Nanobody substitutions against an HD/PDEase domain-containing protein

The target is an HD/PDEase domain-containing protein from Flavobacteriales.

Target sequence: MDFSEAKDYIVERLIKELPKDLYYHGAHHTFDVVKSVHSLSVAEKLSNADFFVLLTAAYFHDAGYIYRYEHNEPIAVKMARKSLPDFGYSPEQIDVIENIIMATSHSIEPKTKLEMIMCDADHDYFGRHDYQKIAVSLRKELAVYEAEYSDEIWLDMQIKYLENNHRYYTETAIREKQPQKEHRIQVLKNQLDVLVNA

Starting nanobody, numbered sequentially along the chain: QVQLVESGGGLVQPRGSLRLSCAASGFNFYYPSTSWYRQAPGKEREMVSTIKVVGGYINYSDSVKGRFTISRDNAKNTVYLHMNSLKPEDTAVYYCNAYNSFIDPWGQGTQVTVSS

Predicted starting complex, target first:
Amino acid sequence: MDFSEAKDYIVERLIKELPKDLYYHGAHHTFDVVKSVHSLSVAEKLSNADFFVLLTAAYFHDAGYIYRYEHNEPIAVKMARKSLPDFGYSPEQIDVIENIIMATSHSIEPKTKLEMIMCDADHDYFGRHDYQKIAVSLRKELAVYEAEYSDEIWLDMQIKYLENNHRYYTETAIREKQPQKEHRIQVLKNQLDVLVNA
Amino acid sequence: QVQLVESGGGLVQPRGSLRLSCAASGFNFYYPSTSWYRQAPGKEREMVSTIKVVGGYINYSDSVKGRFTISRDNAKNTVYLHMNSLKPEDTAVYYCNAYNSFIDPWGQGTQVTVSS
């Protein structure tokens, strides 16, 4: 597999072809996720082969946003299956990459270590101090593609997602990110309480 | 917990009509996108129709255009699929899917059978 060529191919497509009003799902999101994948892969002691397969999946995972806002993971998979053979990826490697990309879908639980690292990396910011800046960008994007949410609804949606739908899977992410995620949930709950009692 | 409950399926003769309902319950009524999908035995699940709040967007698959109508009642938090001129090839389990960027719940499905 030629990871460098695969990366250059998809990065060029993300920069040139992603809609400009993807304030959250722009190329910068992919780079942020890749940075988190790198950190988690080192801490989780991945082999070089597994690391580059996982990095490939990370670079491709949101490429489907070029074509469609909703349910775009299968589109990213189709893009990977079409392009990666030209870069020397085996059918077995592409199958693993497909499974990793699909594991980022809301309805799919990760099954393998690579899938768990990818899911944790995709939500690394839930356990970071820059959470609010990133959440503001997501709200702005959603106003274009989904709905303009009131402050009350937006706070409630975040709290429900963080508590009921998201979890960290890897030992590294649980140790390093869970405490700040729990603090974030309390900050959001306090903000909601202030809002509804005003 | 968000729950989607489909209803209104059943056995119907060709050229008959059915109305499917998808009722959402729970704390979260923030689903600006609702879709109907269907799956016939041995086939992949396919989109039938989508309704979105933003832009008043409504879409239909080519196979159901002019026969099916999707609508939303926000007061009841319910989306409907009015199916007219039913054909044997419309026989499938019909699934409701609600979507926002955080969650993507699916209903359990309701069987529609059009006698041949």

All structures and binding outcomes here are computed, not measured.

The first design makes the substitutions P32K in CDR1 and D104H in CDR3 of the starting nanobody, our initial template. Predicted affinity goes down. Neither the template nor the variant is placed reliably on the target, so contacts cannot explain the drop.

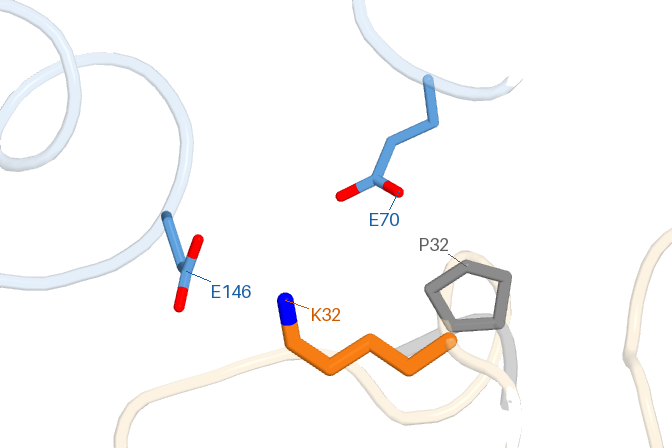
P32K near target Glu70 and Glu146, with the old binder laid onto the new pose, the old side chain gray, the new one orange and target residues blue. These views use one predicted model apiece and draw its polar contacts as dashes; the discussion ignores those that don't recur across predictions.

Versus the template, S33H in CDR1 with I103N in CDR3 is predicted to bind about equally well. The binder's His33 grazes target Glu70 and its Asn103 grazes target Asn165. Such light contacts seem to add little, and the template stays.

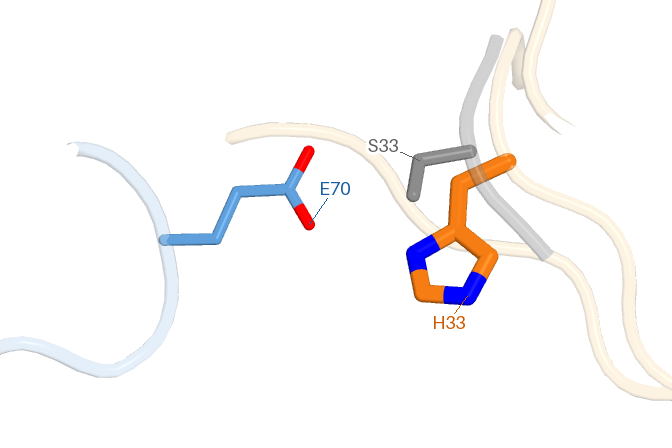
S33H beside target Glu70.

With S33P and the CDR3 substitution F102L applied, binding is presumably reduced. Proline restricts the backbone and leucine gives up an aromatic ring, but without a dependable pose neither can be blamed.

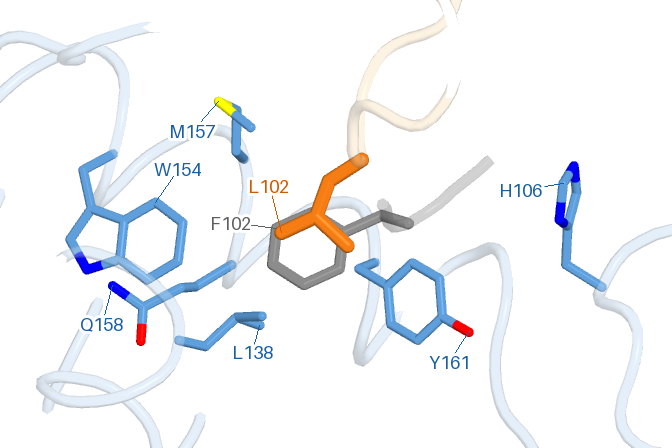
F102L among target Leu138, Trp154, Met157 and Tyr161.

In a word, the prediction for S33H with the CDR2 substitution K52L is worse. Since S33H also appears in a neutral design, suspicion leans toward losing the binder's charged Lys52, though the placement is too uncertain to confirm it.

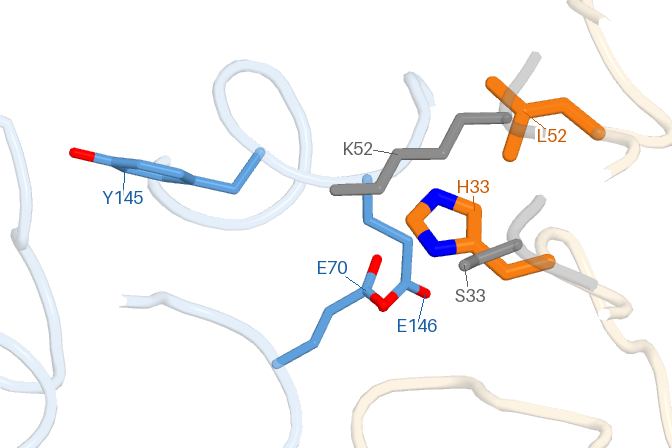
S33H and K52L near target Glu70, Tyr145 and Glu146.

Pairing S101T with F102V probably gives a worse binder. These neighboring CDR3 residues both become beta-branched, which may constrain the loop, but no trustworthy pose emerges to show it.

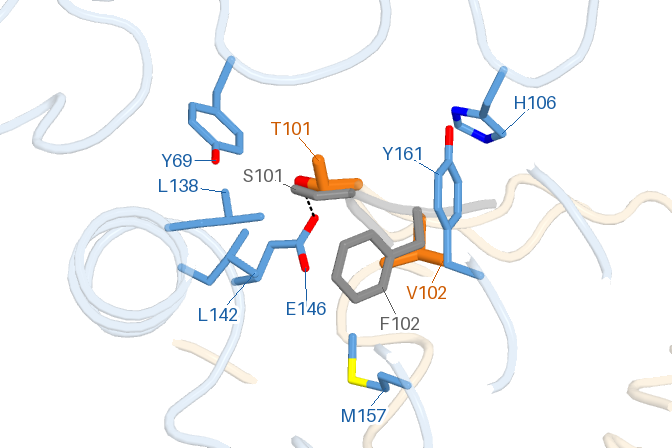
S101T and F102V with target His106, Leu142, Glu146, Met157 and Tyr161.

For Y30P in CDR1 with Y99V in CDR3, predicted affinity falls. The binder trades large aromatic side chains for small aliphatic ones, and its position on the target remains unresolved.

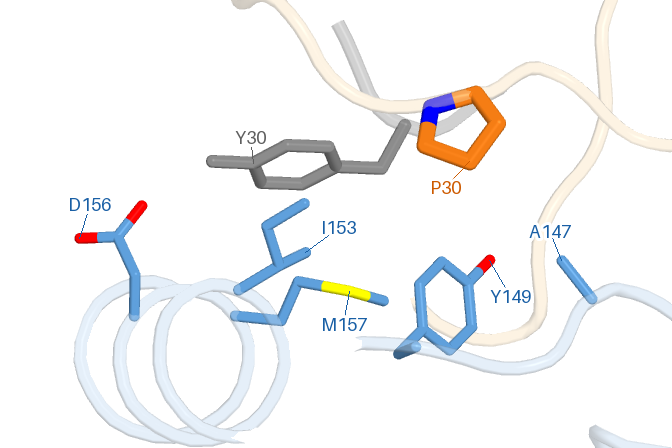
Y30P near target Ala147, Tyr149 and Ile153.

Compared with the template, Y99R with F102M is expected to bind worse. Flexible chains replace rigid rings in CDR3, again with no reliable contacts to interpret. Leucine, valine and methionine at binder position 102 have each accompanied a decline, hinting that phenylalanine is useful there.

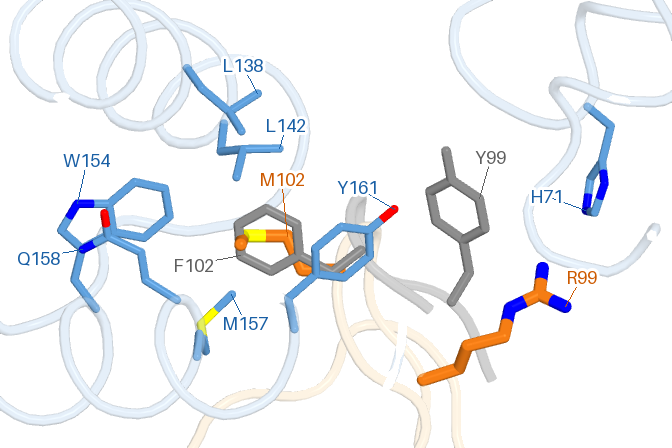
F102M and Y99R with target His71, Trp154, Met157 and Tyr161.

With G56D in CDR2 and S101H in CDR3, binding is predicted to be greatly enhanced. Unlike the template, this design settles into a defined pose. The binder's His101 forms backbone hydrogen bonds with target His106 and Glu146 and rests against target Leu138 and Leu142, so a compact, polar ring plausibly suits this mixed surface. Binder Asp56 makes no lasting contact, but it may act indirectly, and the credit belongs to the pair. This design becomes the template.

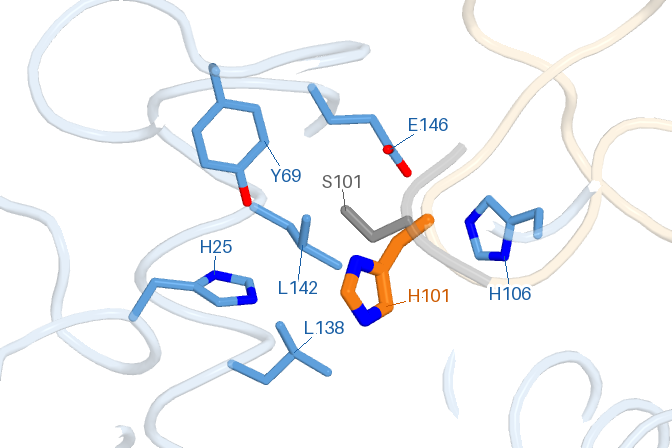
S101H among target His106, Leu138, Leu142 and Glu146.

The computed verdict on Y30F with H101W is much worse. In the template, binder Tyr30 lies against target Ala147, Tyr149 and Ile153, while binder His101 sits by the target's leucines. The variant loses its defined pose. Tryptophan may be too bulky for that site, although the missing tyrosine hydroxyl could also matter.

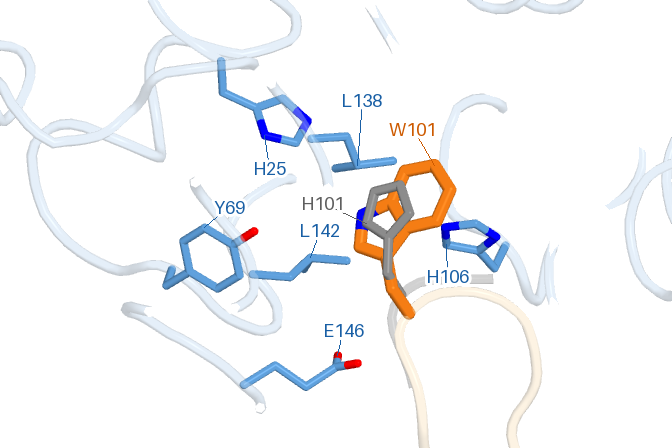
H101W among target His106, Leu138, Leu142 and Glu146.

Combining N28W in CDR1 with H101L probably makes a far worse binder. The binder's Asn28 touches target Asp156 in the template, and the variant can no longer be placed with confidence. Leucine might seem a natural partner for target Leu138 and Leu142, but it lacks histidine's flat shape and polarity. A large tryptophan beside the aspartate could equally be responsible.

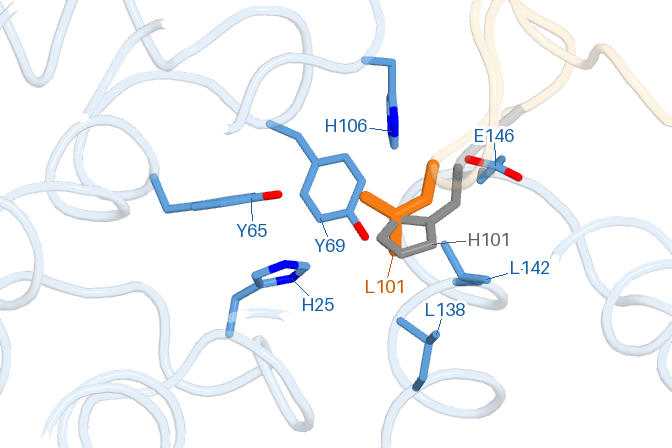
H101L among target His106, Leu138, Leu142 and Glu146.

Predicted affinity for the variant with P32A and H101S goes down. Binder Ser101 keeps the backbone hydrogen bonds and the contact with target Leu142, and adds a hydrogen bond to target Glu146, but no longer reaches target Leu138. That lost reach may be part of the cost. Binder Ala32 gives up proline's contacts with target Glu146 and Ala147. The pose also shifts: binder Tyr31 takes over from Tyr30 against target Tyr149 and Ile153, and binder Phe29 leaves target Lys160.

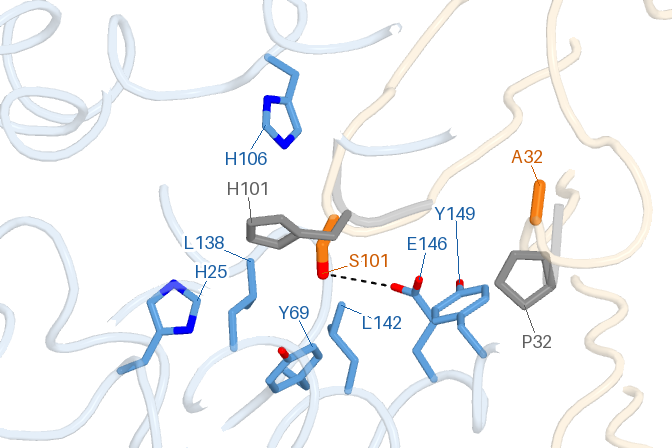
H101S and P32A with target His106, Leu138, Leu142, Glu146 and Tyr149.

Against the template, Y30I with Y99D is modelled to bind far worse. The binder loses both the Tyr30 ring on target Ala147, Tyr149 and Ile153 and the Tyr99 ring on target Glu70 and His71, and no clear pose survives. An aspartate near that glutamate may add charge repulsion to the loss of surface.

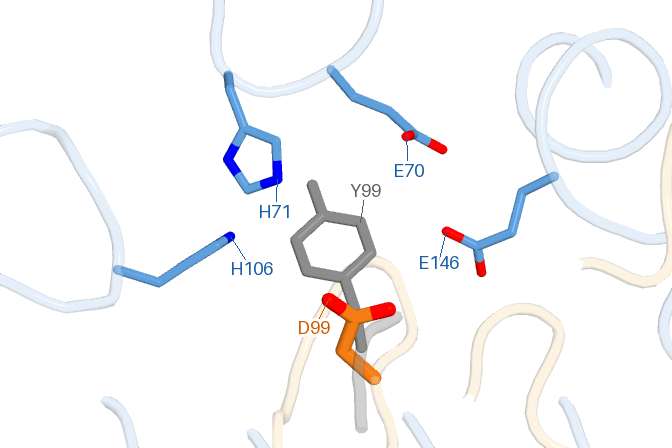
Y99D near target Glu70, His71 and His106.

With Y99R and the adjacent N100G applied, binding is presumably much reduced. The contacts of binder Tyr99 with target Glu70 and His71, and of binder Asn100 with target Met157, give way to an uncertain placement. Arginine could in principle pair with the glutamate, yet positive, negative and small hydrophobic replacements at position 99 all occur in poorer designs. This suggests the ring matters, though glycine may also loosen the loop here.

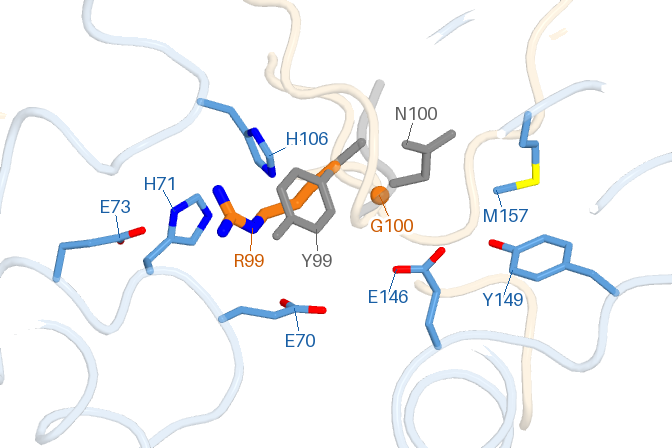
Y99R and N100G with target Glu70, His71 and Met157.

In short, P32H with I103E is predicted to be better. Binder His32 drops proline's contacts with target Glu146 and Ala147. Binder Glu103 only brushes target His106, whereas isoleucine leans on target Tyr161 and Asn165. Meanwhile binder Tyr31 moves onto target Ala147, Tyr149 and Ile153, displacing Tyr30 from the latter two, and binder Phe29 leaves target Lys160. The same rearrangement occurs in the poorer design with P32A and H101S, so the contacts do not readily explain the gain. Both substitutions enter the template.

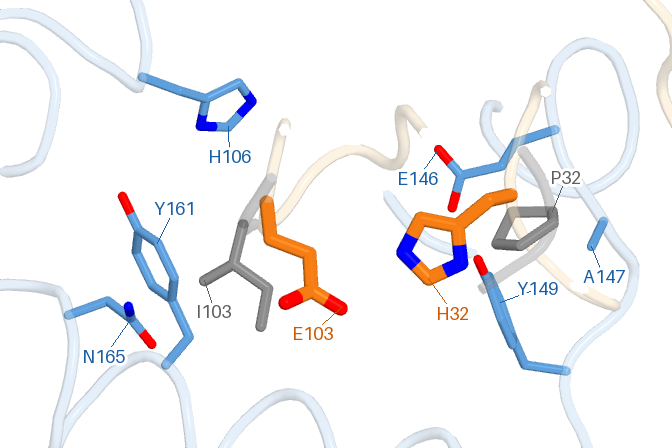
P32H and I103E with target His106, Glu146, Ala147, Tyr161 and Asn165.

Next, F29L in CDR1 with V53I in CDR2 is probably a neutral change. Binder position 29 has no persistent contact with either side chain. Binder Val53 sits against target Ala147, but the longer isoleucine only skims target Glu146 and Ala147, so extra size seems to buy nothing. Packing of binder Tyr31 on target Ala147 and of framework Tyr37 on target His71 also lapses. The template stays.

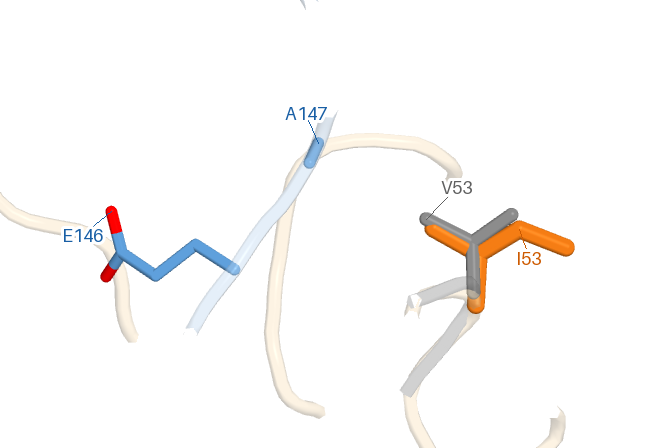
V53I beside target Glu146 and Ala147.

For N28D with F29L, predicted affinity goes up. Neither binder position holds a steady contact before or after, and the same Tyr31 and Tyr37 packing is lost as in the previous design. The contacts leave the gain unexplained, though an effect on CDR1 shape or overall charge is possible. This design becomes the template.

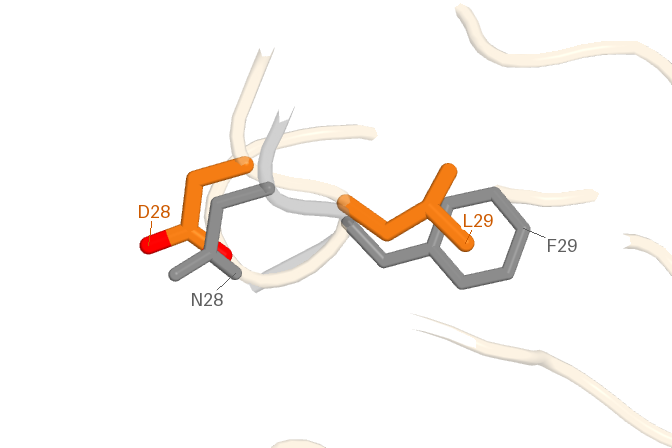
N28D and F29L, with no target residue close enough to draw.

Versus the template, Y31H in CDR1 with N100D in CDR3 is expected to bind far worse. In the template, binder Tyr31 forms a backbone hydrogen bond with target Tyr149 and covers Tyr149 and Ile153, while binder Asn100 lies against target Glu146. The variant has no dependable pose. Histidine offers less hydrophobic surface and aspartate could repel the glutamate, so either may contribute.

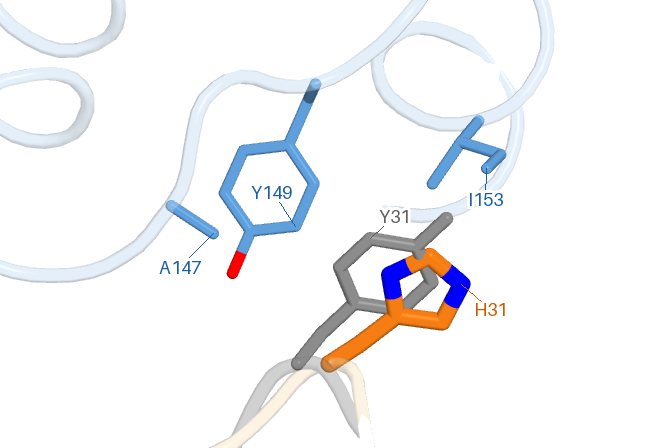
Y31H near target Ala147, Tyr149 and Ile153, with the variant laid onto the earlier design's pose.

With E103D and D104T in CDR3, binding is presumably reduced. Binder position 103 just grazes target His106 either way. Binder Asp104 hydrogen-bonds to target His71 and sits against His71 and His106, but threonine makes only faint contact with them, suggesting that a carboxylate suits these histidines. The binder also loses hydrogen bonds from Tyr37 to target His71 and from the Tyr31 backbone to target Tyr149, along with the Val53 contact on target Ala147.

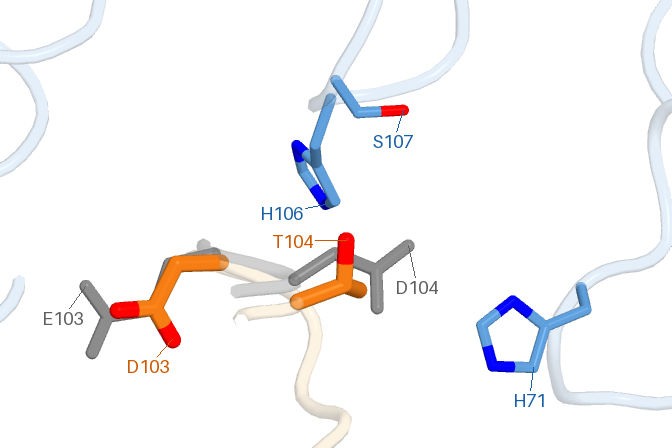
D104T and E103D near target His71, His106 and Ser107.

The best design overall is therefore the template carrying N28D, F29L, P32H, G56D, S101H and I103E. It is predicted to bind far better than the start, and its modelled interface is moderately confident.

Final sequence: QVQLVESGGGLVQPRGSLRLSCAASGFDLYYHSTSWYRQAPGKEREMVSTIKVVGDYINYSDSVKGRFTISRDNAKNTVYLHMNSLKPEDTAVYYCNAYNHFEDPWGQGTQVTVSS

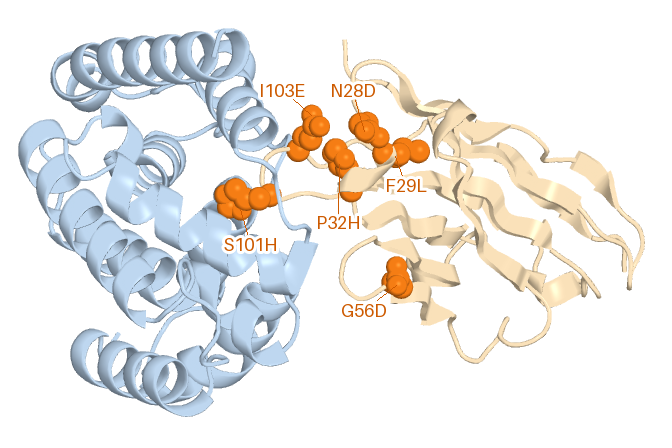
The whole final complex, with the target pale blue, the binder pale orange and side chains that differ from the start as orange spheres.

The predictions favor a binder built around CDR3. Its Tyr99 supplies a ring against target Glu70, His71 and His106, and its neutral Asn100 lies beside target Glu146. Its His101 combines backbone hydrogen bonds to target His106 and Glu146 with reach to Leu138 and Leu142. Its Phe102 covers the hydrophobic helical patch of target Trp154, Met157 and Tyr161, and its Asp104 offers a carboxylate to target His71.

Around this core, the models favor aromatic binder Tyr31 on target Tyr149 and Ile153, and small hydrophobic binder Val53 and Val54 along target Tyr145, Glu146 and Ala147. Target Glu70 takes a salt bridge from binder Lys52 and a hydrogen bond from binder Ser33, while target His71 hydrogen-bonds with binder Tyr37.

The predictions disfavor replacing the binder's aromatics at 30, 31, 99 and 102, its His101, Lys52 or Asp104, or placing acids at 99 and 100 near the target's glutamates. Because every design changes two residues, these preferences are inferences, and no single substitution is proven responsible.